# Reshaping a minibinder against TsaB

The starting design is a helical, 79-residue minibinder that lays its first two helices against bacterial TsaB, a tRNA threonylcarbamoyladenosine biosynthesis protein. All structures and outcomes here are computed predictions, untested by experiment.

Target sequence: MFLFINTARKNKIEVALFDINKNNKIKILNKMTSRAKSDKLLIIIDKLLQKEKASLGKLKRIFVVNGPGPFTAVRMAIATANTLAYGLNIPVRGVKFEKNKNIENLIKFYCQPLKDMKIKKYVKPREDFDFYSKFK

Starting binder: MSLEEAIELAKKFIKLFRIAKGDEDDPADREMYEMLFDIMENPENIEEEMEELVEFVEEHFPEKVDKVREALEEIREVR

Modelled complex:
């Protein structure tokens, strides 16, 4: 079971639980969209898990949209994802935000597992690499 | 760490990030966020990164320093 987190869409928290079957087909198990602020993200993830009657311990990997998007919302989501991945000892992956893709298409296009992936426990904001170059 | 400990650690980092929340157009607020990610990225040097954050907050956001110190101590207690 995999977790998808997106706060890059303005004024929205988008979260989903999904599986990938033996034929690499994505099955979305449950999803939630909320207009809550990004600091409510853990509460929304907990509600999503309760709806699926699942625990964090069933997660195999976390996918988090790391931008482009609102500065604070994206960073709060990444911090949550990185911390959960660290504590659960599972991989975390960054996903590029595309405004014209809904949550299902972001998952289908960007959340495919790779063979022989190294465990990655840290995602950086996409916009953060160029922060100071934009202001110099 | 256990599942409960992972949830508590995430809550403590979110608390720290909420204290850092400020004017997104202010370079000092943006720099504070970068220092928070440095704490998360480099576990073998976490105490040094935490000290640098406190010094930065004392200089630029002195009204936040007590809350930042408290939040950092809570993170140490879980880890």
């Amino acid at each position: 079971m995999f977790l998808f987190i997106n706060t890059a869409r303005k004024n929205k928290i988008e979260v989903a639980l999904f599986d990938i079957n033996k034929n690499n087909k994505i099955k979305i198990l449950n999803k939630m969209t909320s207009r809550a602020k990004s600091d409510k993200l853990l509460i929304i993830i907990d509600k999503l898990l309760q709806k699926e009657k699942a625990s964090l311990g069933k997660l195999k990997r976390i996918f988090v949209v790391n931008g482009p998007g609102p500065f604070t919302a994206v960073r709060m989501a990444i911090a949550t994802a990185n911390t959960l991945a660290y504590g659960l000892n599972i991989p975390v992956r960054g996903v590029k935000f595309e405004k014209n893709k809904n949550i299902e298409n972001l998952i289908k296009f960007y959340c495919q597992p790779l063979k022989d992936m190294k465990i990655k426990k840290y995602v950086k904001p996409r916009e953060d690499f160029d922060f100071y170059s934009k202001f110099k | 760490m256990s599942l409960e400990e992972a949830i508590e650690l995430a809550k403590k980092f979110i608390k720290l990030f909420r204290i850092a929340k400020g004017d997104e157009d202010d370079p000092a607020d943006r720099e504070m966020y970068e220092m928070l990610f440095d704490i998360m990225e480099n576990p073998e040097n976490i105490e040094e990164e935490m000290e640098e954050l406190v010094e930065f907050v004392e200089e630029h956001f002195p009204e936040k320093v007590d809350k930042v110190r408290e939040a950092l101590e809570e993170i140490r207690e879980v880890r």

On binder helix 1, Leu3, Ala6, Ile7, Ala10 and Ile14 cover a hydrophobic surface that includes target Leu42, Leu56, Leu84 and Leu88, while Arg18 forms a salt bridge with target Asp39. On binder helix 2, Arg30 and Tyr33 meet target Phe71, and Phe37 rests against target Arg75, Ile78 and Pro125.

Every substitution is in the binder, and each trial is compared with the working design, the best so far.

## Trial 1: Ala10 to Ser, Arg30 to Leu, Glu31 to Met

Q: True or false: these substitutions would boost predicted affinity.

A: False; it stays about level, and none is kept. Ser10 hydrogen-bonds to target Thr83, Leu30 adds contacts with target Phe131, Tyr132 and Phe135, and Met31 only grazes the target. Losses elsewhere may offset the gains: binder Leu9 leaves target Thr83, and binder Lys21 leaves target Thr72.

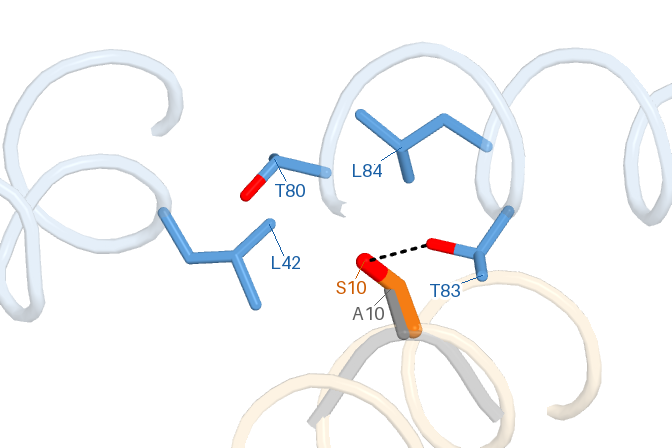
Ala10 to Ser, with the old side chain gray, the new one orange, and target Leu42, Thr80, Thr83 and Leu84 blue. Each close-up shows one of several predicted models, with close polar atoms joined by dashes; the text counts only contacts that most of the models share.

## Trial 2: Leu3 to Pro, Glu31 to Arg

Q: State how this pair alters the modelled interaction.

A: It is enhanced, and both substitutions enter the working design. Position 3 shifts from target Leu56 to Leu88, binder Met1 gains a backbone hydrogen bond with target Gly87, and binder Glu44 meets target Tyr86. Proline is well tolerated at a helix's start and may settle this end. Position 31 has no steady contact before or after, but neither substitution is tested alone.

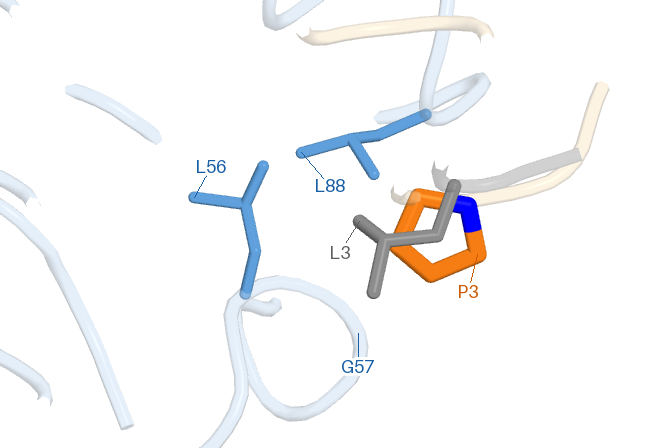
Leu3 to Pro, beside target Leu56, Gly57 and Leu88.

## Trial 3: Leu9 to Ala, Phe17 to Asn, Glu24 to Ile

Q: Would these substitutions likely compromise the binder's predicted hold?

A: Yes, severely, so they are dropped. Ala9 loses leucine's contact with target Tyr86, and Asn17 only brushes target Met76 and Ala79, where the ring had rested. In the loop, Ile24 adds target Tyr132. Stripping nonpolar surface from helix 1 plausibly outweighs that gain.

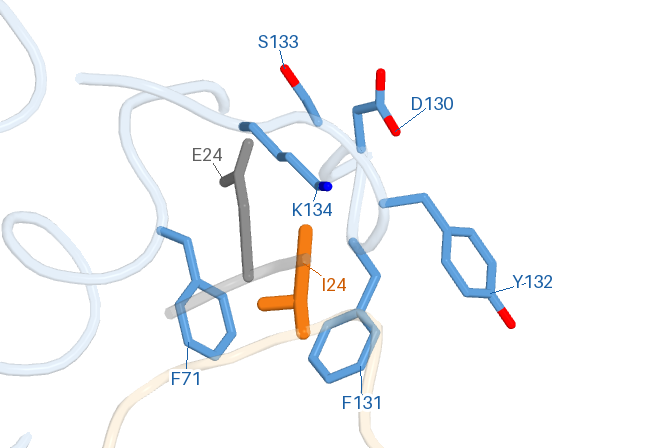
Glu24 to Ile, with target Phe71 and the stretch from Asp130 to Lys134.

## Trial 4: Arg30 to Tyr

Q: True or false: Arg30 to Tyr would raise computed affinity.

A: False; it goes down, and Arg30 stays. Either side chain lies against target Phe71, so the ring finds no new partner. Meanwhile binder Phe37 loses a backbone hydrogen bond to target Tyr122, and binder Glu44 leaves target Tyr86, suggesting that helix 2 sits less comfortably.

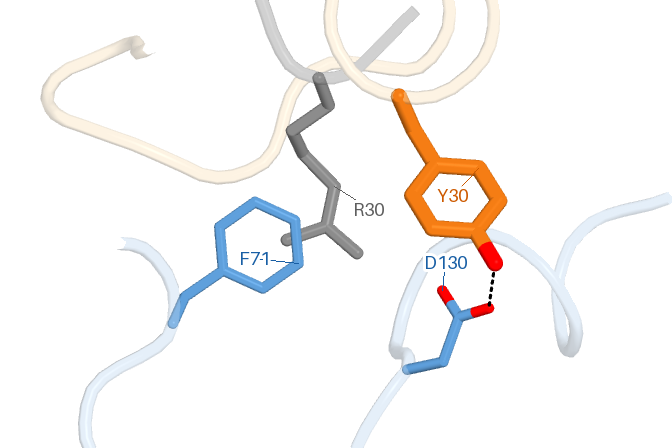
Arg30 to Tyr, near target Phe71 and Asp130.

## Trial 5: Phe17 to Trp, Glu41 to Trp, Pro43 to Gln

Q: State how these substitutions alter the predicted interaction.

A: It is diminished, and the working design stands. Trp17 adds target Arg75, Trp41 adds target Lys124, and Gln43 keeps target Tyr86. However, binder Tyr33 loses target Arg75, and binder Phe37 loses its backbone hydrogen bond. The bulky rings may gain contacts at their neighbors' expense.

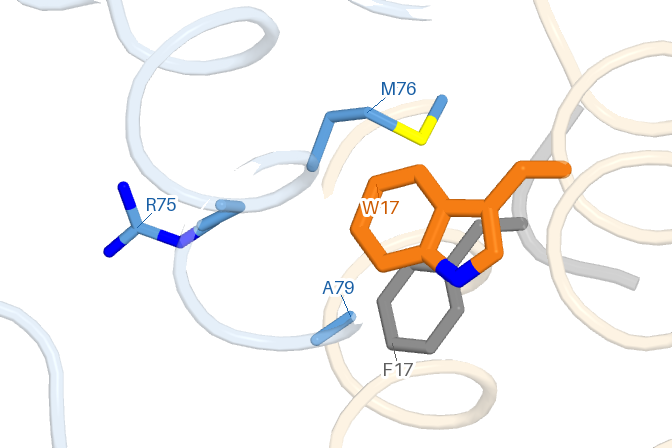
Phe17 to Trp, with target Arg75, Met76 and Ala79.

## Trial 6: Ala6 to Arg, Ala10 to Arg

Q: Would two arginines here likely compromise the modelled hold?

A: Yes, drastically, and both are discarded. Ala6 had fitted against target Gly87 and Leu88, and Ala10 against target Leu42, Thr83 and Leu84. The variant cannot be placed reliably, so its contacts are unknown. Long, charged side chains probably cannot fit this close, largely nonpolar surface.

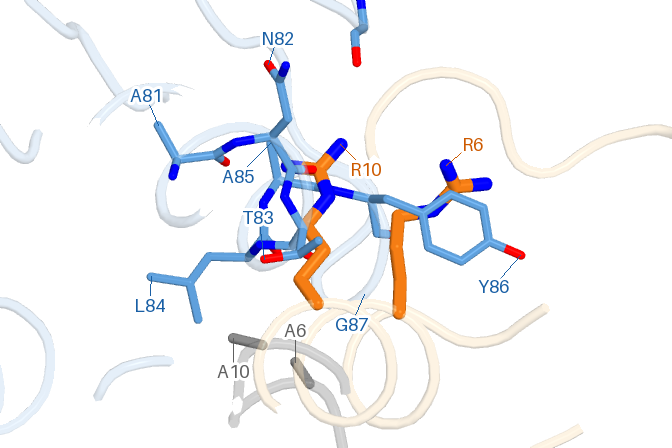
Ala6 to Arg and Ala10 to Arg, overlaid on the earlier design's pose, with target Ala81 through Gly87 and Lys121.

## Trial 7: Arg18 to His, Phe37 to Tyr

Q: True or false: this pair would boost expected affinity.

A: False; it falls, and neither is kept. Histidine, shorter and mostly neutral, gives up the salt bridge to target Asp39. Tyr37 retains target Ile78 and Pro125 but loses target Arg75 and the backbone hydrogen bond to target Tyr122. Either substitution could explain the decline.

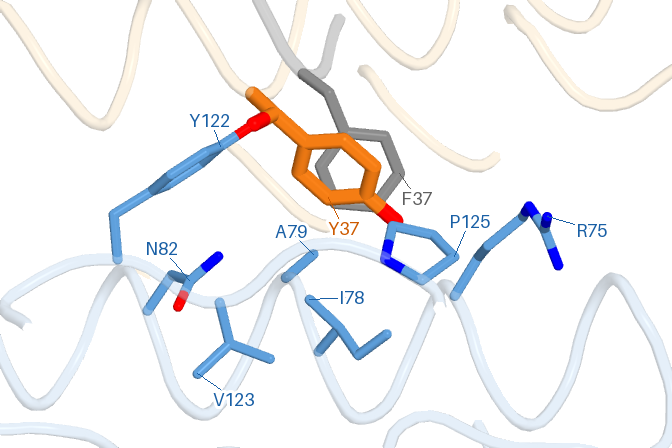
Phe37 to Tyr, among target Arg75, Ile78, Asn82, Tyr122 and Pro125.

## Trial 8: Pro3 to Arg

Q: State how Pro3 to Arg alters the computed interaction.

A: It is diminished, so Pro3 remains. Arginine touches target Gly57 instead of Leu88, and the backbone hydrogen bond between binder Met1 and target Gly87 disappears. This supports the idea that proline's rigid ring positions the binder's N-terminus.

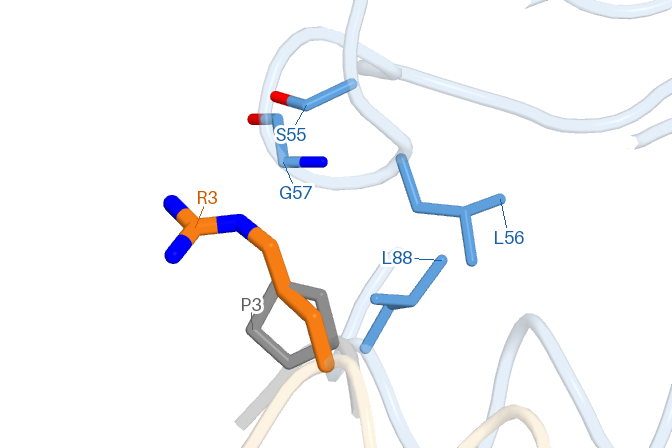
Pro3 to Arg, near target Ser55, Leu56, Gly57 and Leu88.

## Trial 9: Ile7 to Trp, Glu41 to Met, Pro43 to Met

Q: Would these substitutions likely compromise the binder's hold?

A: Unlikely; the predicted hold tightens greatly, and all three join the working design. Where Ile7 reached only target Leu56, Trp7 also spans target Leu42, Ile45 and Asp46. Met41 keeps target Tyr122 and adds Lys124, while Met43, like the proline before it, meets target Tyr86. A broad indole covering exposed hydrophobic surface is an attractive explanation, though the credit belongs to the set.

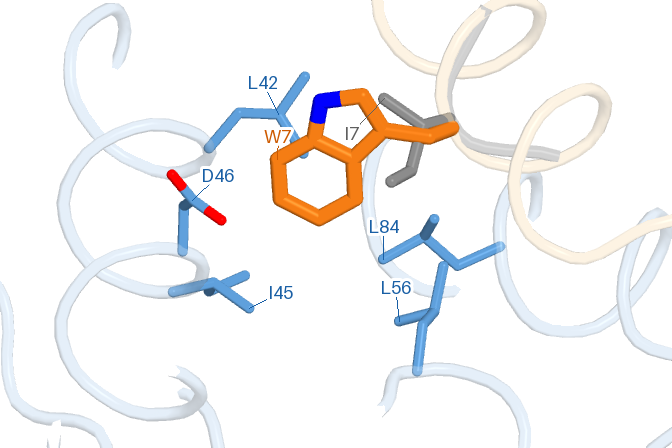
Ile7 to Trp, with target Leu42, Ile45, Asp46, Leu56 and Leu84.

## Trial 10: Ile46 to Asn

Q: True or false: Ile46 to Asn would boost predicted affinity.

A: True, it goes up, and Asn46 is carried forward. This helix 3 position makes no lasting target contact with either side chain, so the contacts do not explain the gain.

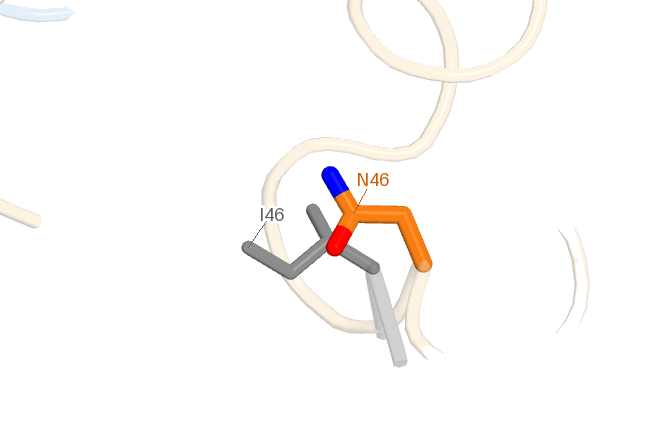
Ile46 to Asn, with no target residue close enough to draw.

## Trial 11: Phe13 to Lys

Q: State how Phe13 to Lys alters the modelled interaction.

A: It is sharply diminished, and Phe13 stays. Both side chains touch target Thr83, but binder Leu9 now loses target Tyr86. Lysine probably puts a costly charge into the nonpolar face of helix 1, and new contacts from helix 2 to target Phe71 and Thr72 do not compensate.

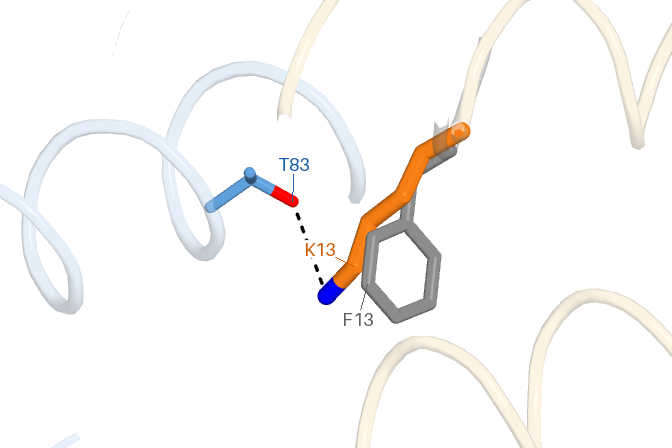
Phe13 to Lys, beside target Thr83.

## Trial 12: Lys11 to Arg

Q: Would Lys11 to Arg likely weaken the hold?

A: Unlikely; the computed hold stays about the same, and Lys11 is retained. Both residues lean on target Leu42 from helix 1. Each has an aliphatic stem and a positive tip, which may make them interchangeable here.

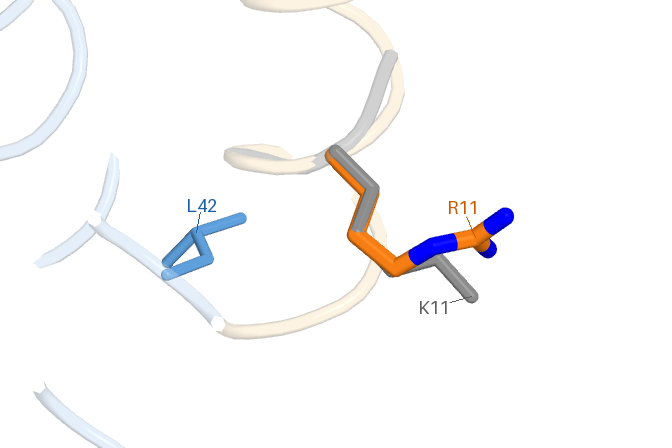
Lys11 to Arg, next to target Leu42.

## Trial 13: Phe17 to Ile

Q: True or false: Phe17 to Ile would raise expected affinity.

A: False; it drops, so Phe17 remains. Isoleucine touches target Met76 instead of Ala79, which binder Phe37 now contacts. Hydrophobicity alone seems insufficient. Asparagine and tryptophan here also appeared in losing variants, alongside other substitutions, so the site may prefer phenylalanine's size and flat shape.

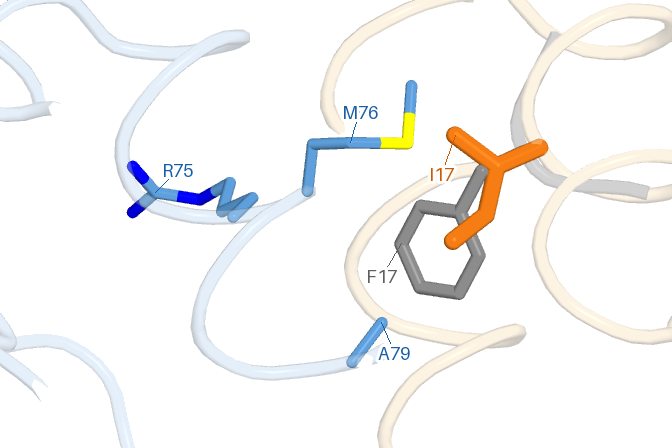
Phe17 to Ile, with target Arg75, Met76 and Ala79.

## Trial 14: Phe13 to Lys, Arg79 to Asn

Q: State how this pair alters the predicted interaction.

A: It is greatly diminished, and neither is adopted. Lys13 still touches target Thr83, but binder Leu9 again loses target Tyr86. The binder's last residue has no steady contact in either form. Since Lys13 alone produced a large decline, it is the likely cause.

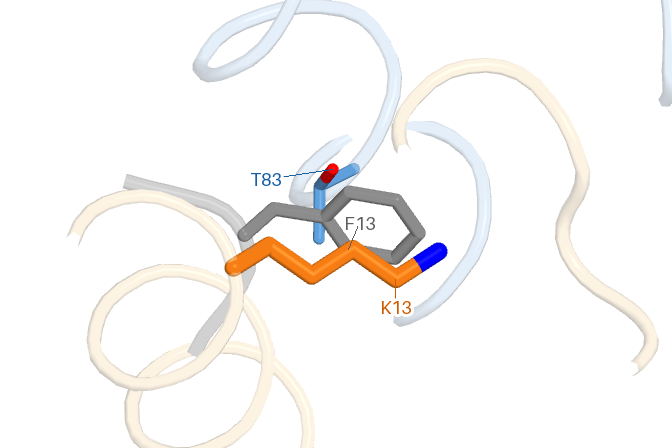
Phe13 to Lys, shown with target Thr83.

## Trial 15: Leu36 to Ala

Q: Would Leu36 to Ala likely compromise the hold?

A: Unlikely; the modelled hold hardly changes, and Leu36 stays. Neither side chain steadily engages the target from this helix 2 position, which may explain why trimming is tolerated despite some shifted contacts elsewhere.

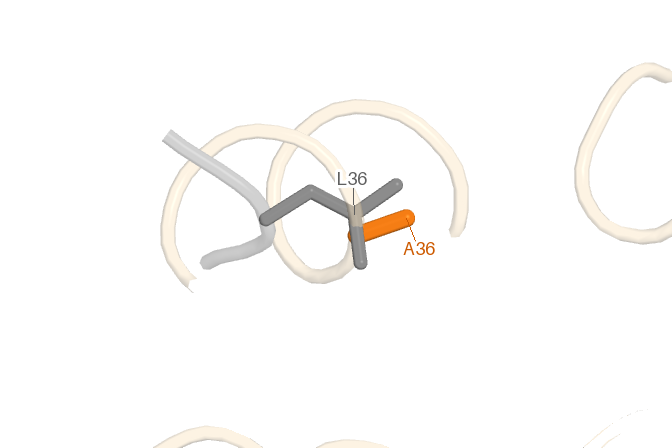
Leu36 to Ala, with no target residue within drawing range.

## Trial 16: Val78 to Ile

Q: True or false: Val78 to Ile would boost computed affinity.

A: False; it stays roughly level, and the working design is unchanged. The substitution adds one carbon to binder helix 4, where neither residue makes a persistent target contact.

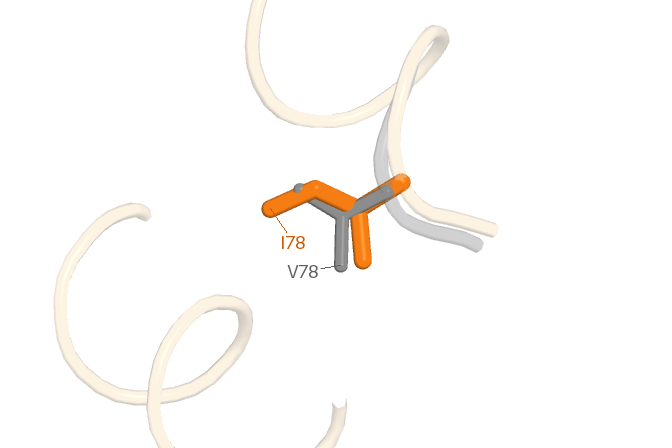
Val78 to Ile, with no target residue near enough to show.

## Trial 17: Pro3 to Ala, Tyr33 to Ile

Q: State how these substitutions alter the expected interaction.

A: It is diminished, and both are dropped. In the working design Pro3 touches target Leu56, Gly57 and Leu88; alanine keeps only the first. Ile33 still meets target Phe71 and Arg75, though without an aromatic face. The loss at position 3 echoes trial 8, but either substitution may contribute.

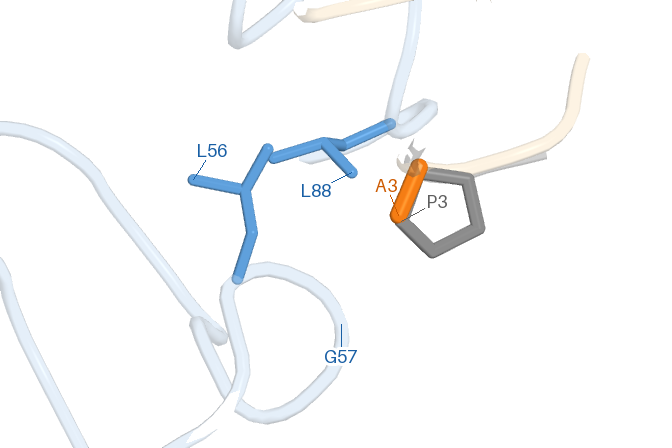
Pro3 to Ala, beside target Leu56, Gly57 and Leu88.

## Trial 18: Ile14 to Tyr

Q: Would Ile14 to Tyr likely loosen the hold?

A: Unlikely; the predicted hold is about the same, and Ile14 is retained. Isoleucine rests on target Leu42 and Thr80. Tyrosine gives up the latter, reaches target Met76 and hydrogen-bonds to the target backbone from Ser38 to Leu41. The cost of taking polar groups out of water may cancel this gain, as may the contacts that binder Pro3 and Ala10 lose with target Leu56 and Leu42, respectively.

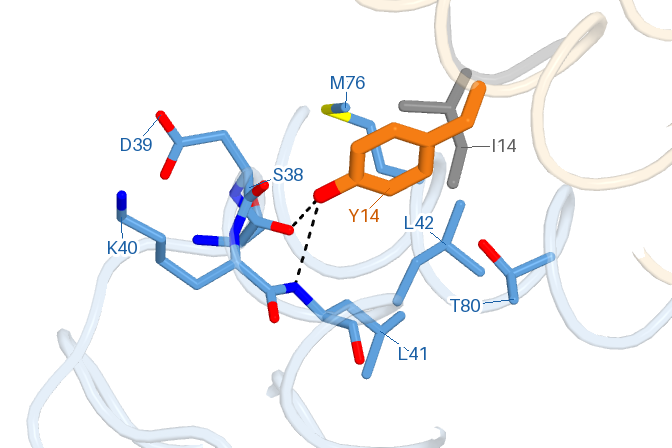
Ile14 to Tyr, with target Ser38 through Leu42, Met76 and Thr80.

## Trial 19: Ala10 to Phe, Asp25 to Glu, Glu44 to Gln

Q: True or false: these substitutions would boost modelled affinity.

A: False; it falls steeply, and none is kept. Phe10 adds target Thr80 to alanine's contacts with target Leu42 and Leu84. The two loop positions make glancing contact at most, before or after. Crowding by the ring is the likeliest cause, consistent with the serine and arginine trials, although position 10 is never changed alone.

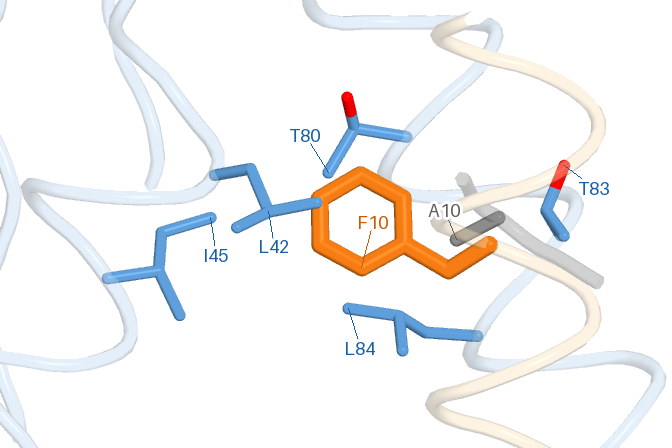
Ala10 to Phe, among target Leu42, Ile45, Thr80, Thr83 and Leu84.

## The final design

The best design comes from trial 10 and is predicted to bind far better than the start, with a confidently modelled interface. It carries Leu3 to Pro, Ile7 to Trp, Glu31 to Arg, Glu41 to Met, Pro43 to Met and Ile46 to Asn.

Final binder: MSPEEAWELAKKFIKLFRIAKGDEDDPADRRMYEMLFDIMMNMENNEEEMEELVEFVEEHFPEKVDKVREALEEIREVR

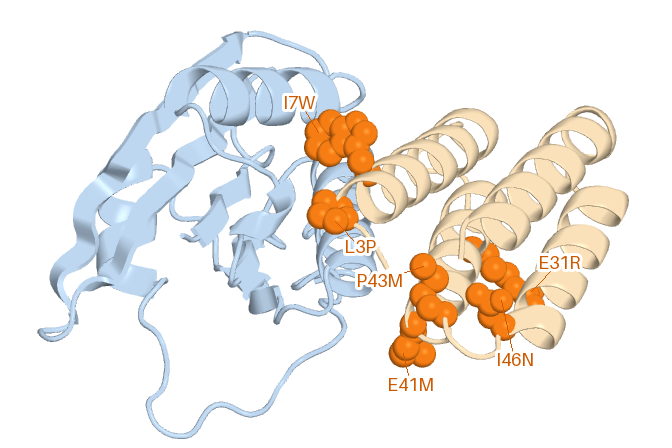
The final complex, with the target pale blue, the binder pale orange, and side chains that differ from the start as orange spheres.

## What TsaB wants from a binder

The predictions favor a closely fitted, nonpolar helix 1. That means proline at binder position 3 against target Leu56 and Leu88, tryptophan at 7 across target Leu42 and Ile45, and small residues at 6 and 10. Phenylalanines at binder positions 13 and 17 suit target Thr83 and Ala79, respectively. Binder Leu9 against target Tyr86 and the salt bridge from binder Arg18 to target Asp39 also appear worth preserving.

Along binder helix 2 and the following loop, they favor Arg30 and Tyr33 against target Phe71, Phe37 against target Arg75, Ile78 and Pro125, and methionines at 41 and 43 beside target Tyr122 and Tyr86. Away from the interface, binder Asn46 helps for reasons unknown. Several of these preferences, including Trp7 and the methionines, rest on grouped substitutions.

The predictions argue against bulk at binder positions 6 and 10, lysine at 13, and replacing Pro3 or Phe17. Extra contacts alone are a poor guide, especially when neighboring residues lose theirs.